Biochemist: The target is a PqqD family protein from a Candidatus Bathyarchaeota archaeon: MSPNIFAKLFRRRRRESREAPTREDFMKLIPVRNPIVEWGEYADGGVYIVVRKGGGVKKEKRLNLDDIGSFIWLNMDGRNSVEDILSRICSKYKLAKVEAETPLLLFLRRLAERKLIAFLPREAISIGEKRRGRRSSSEG

The starting nanobody, numbered sequentially rather than by an antibody scheme, is: QVQLVETGGGLVQPGGSLRLSCTASGFTDPWLPPTWYRQAPGKQRELVAVIVQAFGQTNYTDSVRGRFTISRDNTKNMVYLQMNSLKPEDTAVYYCNVGPSGSWGQGTQVTVSS

Predicted complex (target, then binder):
């Protein structure tokens, strides 16, 4: 089990640890991947995300996720809440929820700050699905 | 911990416009999605509009698409709902939210009637 990036993000910013999100409100939201963000899997199942720096110079970098980060990213399927993902991490990696919760929240916050993901209430997911279904029908 | 105050409701004739405001006080994570909901008498609360902040996008339930616009003023921690071309079926109490559905303000009444 290799949670290095996960653990390092947890300790990196003291300011963030003081201002951690309200867990109860956040845990019920559904994280979703930004659909215009490019990402993929290496042959070993590791995930990379393509990130572009602003500031007038066009530069492209790969953010390589570690084993747990890749698992989290792949479980953002538009149906899992944050608490569902936490439970899956704990089951797969044999972690107590108290060990995994804060690192998960900080990791997800880091992805959201980079605009790689968003958090939606479950009700907002069905709005998108209904609209896509209508378009498919009208093309027939 | 987050307290939500909705204002700007009122009585308006069909075809009219209203602008609702939402003030969130207390600590609010900048990546939580601002939303508007409404609840008509005898009905369940339904989502009306959402800002998907990280994607810079907005989305709406079909019955209000093209008539309502959700927006946010980041400098004032304010969320707005501009409602144009109002119809009697838009009559409801309107609520904003920036977290789970369990933390609600008192809402603001919108009544569209001749």
């Amino acid at each position: 089990m290799s949670p290095n990036i996960f653990a390092k993000l947890f300790r990196r910013r003291r300011r963030e640890s003081r201002e951690a999100p309200t867990r109860e409100d956040f845990m019920k939201l559904i994280p979703v991947r930004n659909p215009i963000v490019e990402w993929g899997e290496y042959a070993d199942g590791g995930v990379y995300i393509v990130v572009r720096k602003g500031g007038g110079v066009k530069k492209e970098k790969r953010l390589n996720l570690d084993d747990i980060g890749s698992f989290i990213w792949l479980n953002m399927d538009g149906r899992n809440s944050v608490e569902d993902i936490l439970s899956r991490i704990c089951s797969k990696y044999k972690l107590a929820k108290v060990e995994a919760e804060t690192p998960l929240l900080l990791f997800l916050r880091r992805l959201a700050e980079r605009k790689l993901i968003a958090f939606l209430p479950r009700e907002a997911i069905s709005i998108g699905e209904k609209r896509r279904g209508r378009r498919s029908s009208s093309e027939g | 911990q987050v307290q939500l105050v909705e204002t700007g409701g009122g009585l308006v004739q069909p075809g009219g416009s209203l602008r609702l405001s939402c003030t969130a006080s207390g600590f609010t994570d900048p990546w939580l999605p601002p939303t508007w909901y409404r609840q008509a008498p005898g009905k369940q609360r339904e989502l009306v509009a959402v800002i998907v902040q990280a994607f810079g996008q907005t989305n709406y339930t079909d019955s209000v698409r093209g008539r309502f616009t959700i927006s946010r003023d980041n400098t004032k921690n304010m969320v707005y709902l501009q409602m144009n071309s109002l119809k009697p079926e838009d009559t409801a109490v309107y609520y904003c939210n920036v977290g789970p559905s369990g933390s609600w303000g008192q809402g603001t009444q919108v009544t569209v009637s001749s």

Structural biologist: All structures and binding changes here are computed, and none is confirmed by measurement.

Biochemist: Would mutating the nanobody's Leu32 to Arg and Ala54 to Leu help or hurt the interaction?

Structural biologist: Hurt, badly, according to the prediction. Leu32 in CDR1 grazes target Leu29, and Ala54 in CDR2 rests against target Lys115. The variant has no reliable placement on the target, so I can't separate the effects of added charge and bulk. The starting sequence remains the working design.

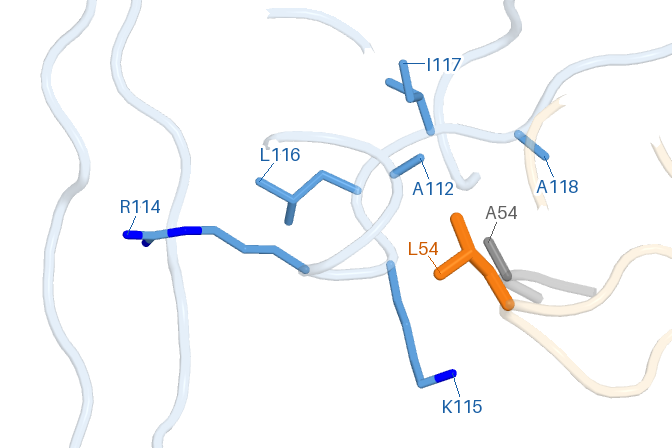
Ala54 to Leu, laid onto the earlier pose, with the old side chain gray, the new one orange, and target residues including Lys115 blue. The close-ups each come from a single predicted structure, whose polar contacts are dashed; the discussion ignores those that don't recur across predictions.

Biochemist: Is binding lost with Phe55 to Val?

Structural biologist: Yes, predicted binding declines sharply. This CDR2 ring lies against target Val32, Arg33, Asn34, Pro35, Ile117 and Ala118, and with valine no convincing complex emerges. Valine is hydrophobic too, but probably too short to cover that patch.

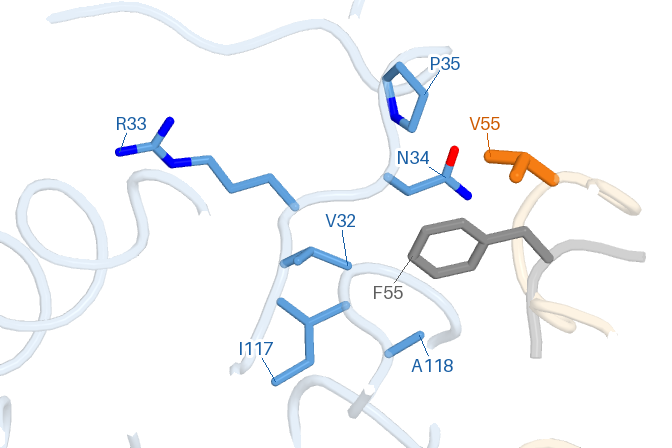
Phe55 to Val, beside target Val32 through Pro35, Ile117 and Ala118.

Biochemist: Is Pro33 to Ala something I'd regret ordering?

Structural biologist: No, it improves predicted binding and joins the working design. The CDR1 proline touches target Phe119 and Leu120. Alanine keeps the Leu120 contact, while binder Val50 gains one with target Ala124. Removing proline's ring frees the backbone, which may let the loop settle better.

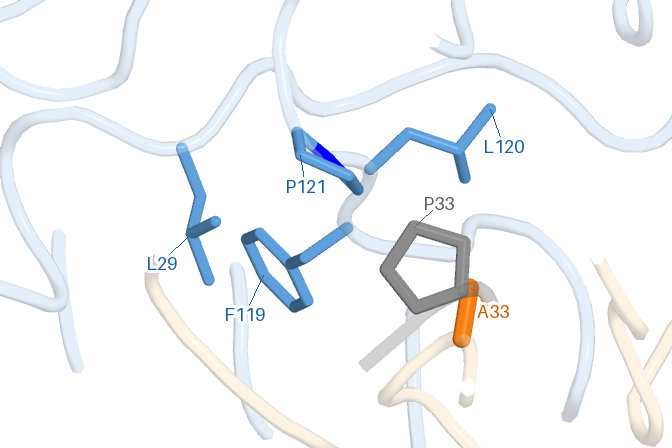
Pro33 to Ala, near target Phe119 and Leu120.

Biochemist: Can Ala54 to Ser with Pro100 to Gly be regarded as beneficial?

Structural biologist: Yes, the computed benefit is large, and both carry forward. Ser54 stays against target Lys115. In CDR3, Pro100 leans on target Pro21, Asp25 and Leu29, whereas glycine only skims the last two, and the backbone of binder Gly102 now hydrogen-bonds to Asp25. A more flexible loop may allow that bond, though neither mutation is tested alone.

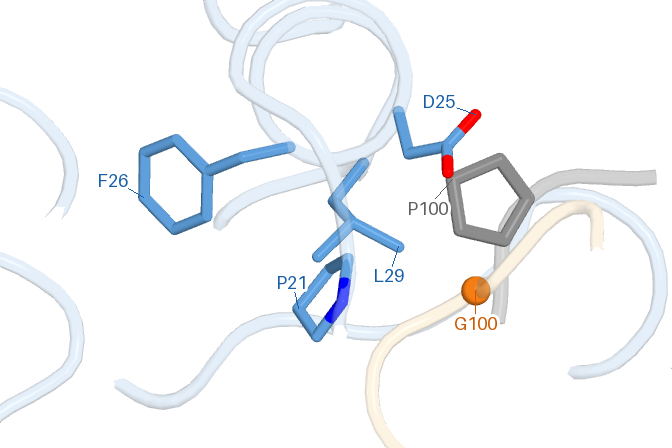
Pro100 to Gly, with target Pro21, Asp25, Phe26 and Leu29.

Biochemist: Would Phe55 to Asn plus Gly100 to Glu help or hurt?

Structural biologist: They're predicted to hurt a great deal, leaving no dependable binding pose. Asparagine puts a small polar group where the ring covered the patch around target Pro35, and glutamate could bring negative charge near target Asp25. Either might be responsible.

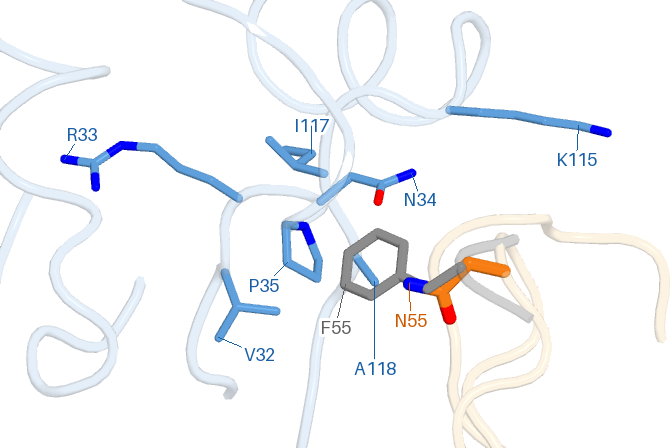
Phe55 to Asn, with target Val32 through Pro35, Ile117 and Ala118.

Biochemist: Do we lose binding with Ser103 to Glu?

Structural biologist: No, it's expected to stay about the same. Ser103 in CDR3 touches target Arg18 and hydrogen-bonds to its backbone, while glutamate only brushes target Ser17 and Arg18. That bond seems dispensable, but with nothing gained, the working design keeps serine.

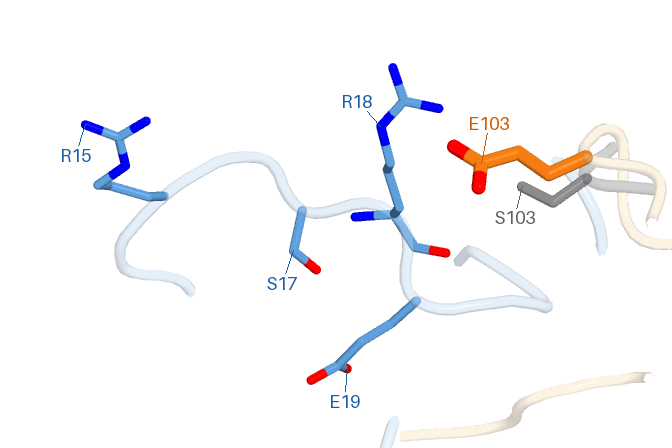
Ser103 to Glu, near target Ser17 and Arg18.

Biochemist: Would I regret ordering Phe27 to Ser with Phe55 to Leu?

Structural biologist: Probably; modelled binding gets much worse. Phe27 in CDR1 sits against target Ala20 and Pro21, so this variant removes aromatic rings from separate parts of the interface, and it can't be placed with confidence. Leucine may be a poor substitute for the flat Phe55 ring, but the pairing leaves that open.

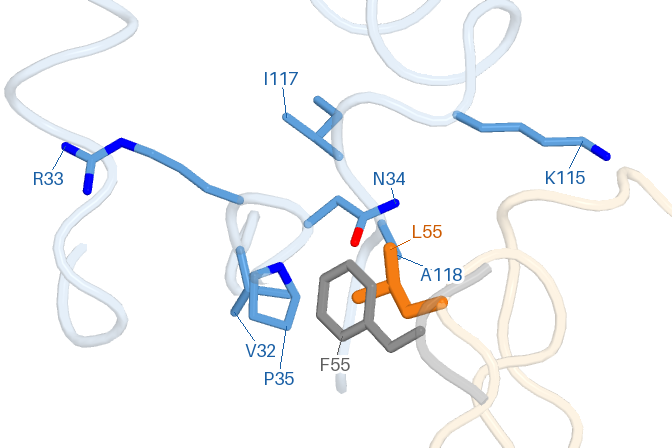
Phe55 to Leu, beside target Val32 through Pro35, Ile117 and Ala118.

Biochemist: Is Ser54 to Asp beneficial for engaging the target?

Structural biologist: No, it's predicted to be strongly detrimental. Like serine, aspartate lies against target Lys115, but no salt bridge appears, and binder Val52 loses contact with target Leu120. Perhaps the carboxylate sheds water without finding a well-placed partner. A nearby opposite charge doesn't guarantee a gain.

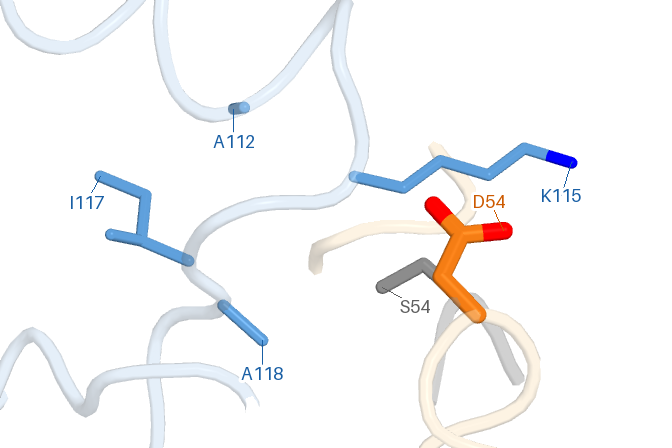
Ser54 to Asp, with target Ala112, Lys115, Ile117 and Ala118.

Biochemist: Would Thr28 to Ile and Gly102 to Ser help or hurt?

Structural biologist: Help, in the model, and both enter the working design. Ser102 keeps the backbone hydrogen bond to target Asp25 and also bonds to it through its hydroxyl, a good partner for a carboxylate. In CDR1, residue 28 trades a faint touch on target Ser2 for one on Glu19, which binder Ala24 now contacts too. The hydroxyl is a plausible explanation, but its effect isn't isolated.

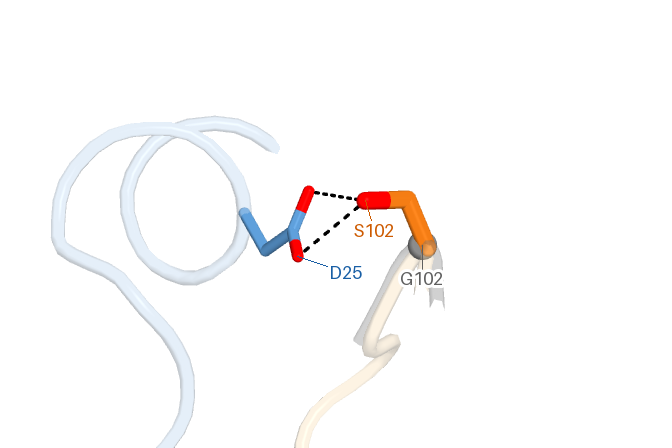
Gly102 to Ser beside target Asp25, with the old binder laid onto the new pose.

Biochemist: Is binding lost with Phe55 to Tyr and Gly100 to Asp?

Structural biologist: Yes, computed binding falls steeply. Of the ring's target contacts, tyrosine keeps only Asn34 and Pro35, while Asp100, like glycine, hardly reaches target Asp25 and Leu29. Binder Asn59 gains a hydrogen bond to the backbone of target Ile127, but Ser102 loses its backbone bond, and binder Ala24 and Ala33 part from target Glu19 and Leu120. Tyrosine's hydroxyl may fit poorly, the aspartates may repel, or both.

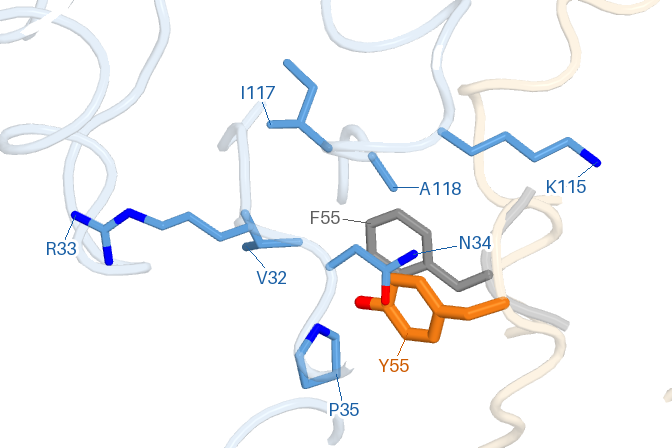
Phe55 to Tyr, with target residues including Asn34 and Pro35.

Biochemist: Is Gly99 to Arg with Gly100 to His an order I'd regret?

Structural biologist: Probably; predicted binding is far weaker. Both CDR3 glycines lie lightly by target Asp25 and Leu29. Arg99 now reaches target Glu19, His100 meets target Leu29 and Pro121, and binder Gln57 touches target Pro35, while binder Ala24 leaves Glu19. These contacts don't explain the drop, though the loop may need glycine's flexibility.

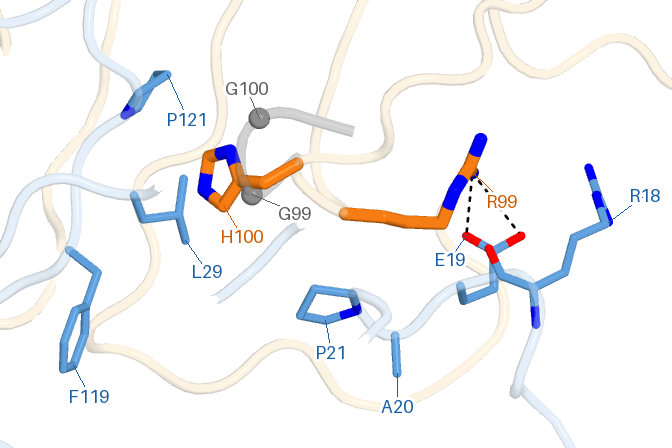
Gly99 to Arg and Gly100 to His, near target Glu19, Leu29 and Pro121.

Biochemist: Can Val52 to Ile be counted as beneficial?

Structural biologist: No, it's inconsequential in the prediction, so valine stays. Either CDR2 side chain makes hydrophobic contact with target Leu120. Binder Gln57 picks up target Pro35 while binder Ala33 loses Leu120, which may be an even trade.

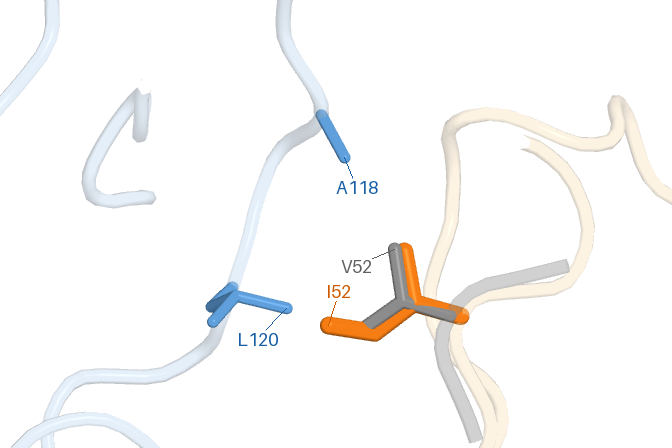
Val52 to Ile, beside target Ala118 and Leu120.

Biochemist: Would Pro34 to Met help or hurt?

Structural biologist: It's predicted to help, and the working design takes it. Neither residue at this CDR1 position has a lasting contact with the target. Next door, however, binder Leu32 now meets target Phe119, and Ala33 forms a backbone-to-backbone hydrogen bond with it, although binder Ala24 loses target Glu19. I infer an indirect effect, with the loop better able to align once the proline is gone.

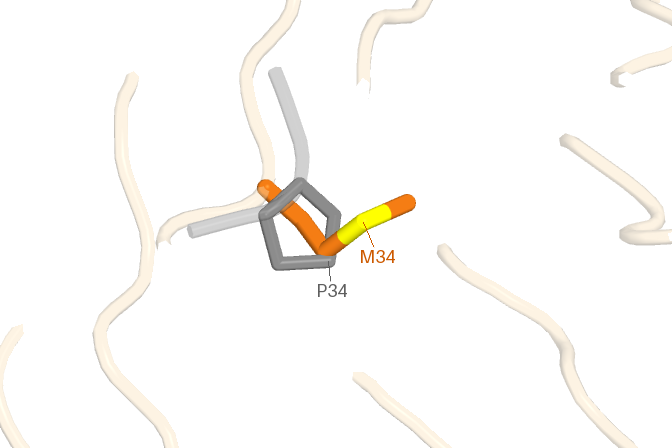
Pro34 to Met, with no target residue close enough to be drawn.

Biochemist: Is binding lost with Gly99 to Arg on its own?

Structural biologist: Yes, a large decline is predicted. Glycine just grazes target Pro21 and Leu29, whereas arginine lies against target Pro121. Binder Ile28 gains contact with target Glu19, but binder Leu32 comes away from target Phe26 and Phe119, and binder Tyr37 from target Glu123. The long side chain may disturb the surrounding fit.

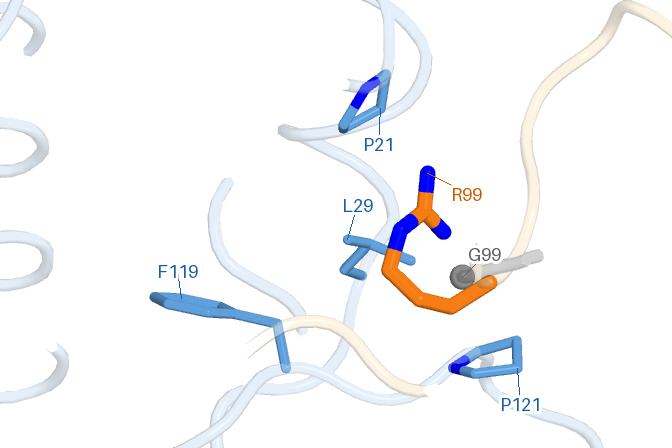
Gly99 to Arg, among target Pro21, Leu29, Phe119 and Pro121.

Biochemist: Would I regret ordering Ala33 to Leu with Asn59 to Phe?

Structural biologist: Probably; binding is expected to be much worse. Ala33 bonds to the backbone of target Phe119 and touches Leu120, while Asn59 in CDR2 rests on target Ile127. With both enlarged, no trustworthy pose emerges. Crowding is plausible at either site.

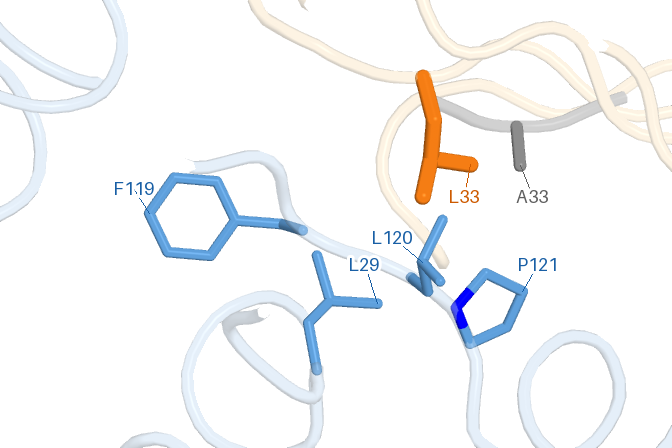
Ala33 to Leu, near target Leu29, Phe119 and Leu120.

Biochemist: Can Gly99 to Asn be regarded as beneficial?

Structural biologist: No, it's highly detrimental in the model. Where glycine made only glancing contact, asparagine meets target Leu29 and Leu120 and hydrogen-bonds to the Phe119 backbone. Binder Val2 and Ser25 also gain contacts with target Glu19, but binder Trp31 loses target Arg109. Since arginine also fares poorly, this position probably needs glycine's small size or backbone freedom.

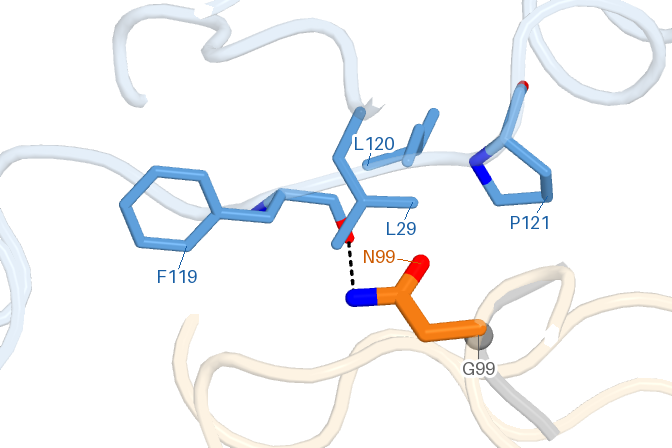
Gly99 to Asn, with target Leu29, Phe119, Leu120 and Pro121.

Biochemist: Which design comes out best overall?

Structural biologist: The one carrying Thr28 to Ile, Pro33 to Ala, Pro34 to Met, Ala54 to Ser, Pro100 to Gly and Gly102 to Ser. Its interface is confidently modelled, and its predicted binding is far better than at the start: QVQLVETGGGLVQPGGSLRLSCTASGFIDPWLAMTWYRQAPGKQRELVAVIVQSFGQTNYTDSVRGRFTISRDNTKNMVYLQMNSLKPEDTAVYYCNVGGSSSWGQGTQVTVSS

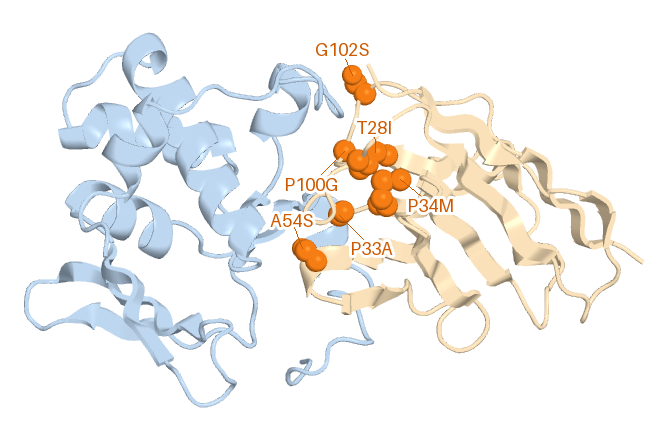
The whole final complex, with the target pale blue, the binder pale orange and the mutated side chains as orange spheres.

Biochemist: So what does this target want from a binder?

Structural biologist: The predictions favor aromatic and aliphatic cover around target Ile117 through Leu120. Binder Phe55 has the clearest support, since every variant replacing it does far worse, though only valine is tested alone. Trp31, never varied, spans target Arg109, Ala112, Glu113, Ala118 and Phe119. Binder Leu32 meets target Pro21, Phe26 and Phe119, and either valine or isoleucine suits position 52. In the framework, Tyr37 hydrogen-bonds to target Glu123, and Leu47 covers target Ala124 and Ile127.

They also favor loops that can bring their backbones up to the target: Ala33 and Met34 in place of prolines, with CDR1 bonding to target Phe119, and glycines at 99 and 100, with Ser102 bonding to target Asp25. They argue against aspartate at 54, larger residues at 99 and, less certainly, acidic or bulky residues at 100, even when a variant adds contacts.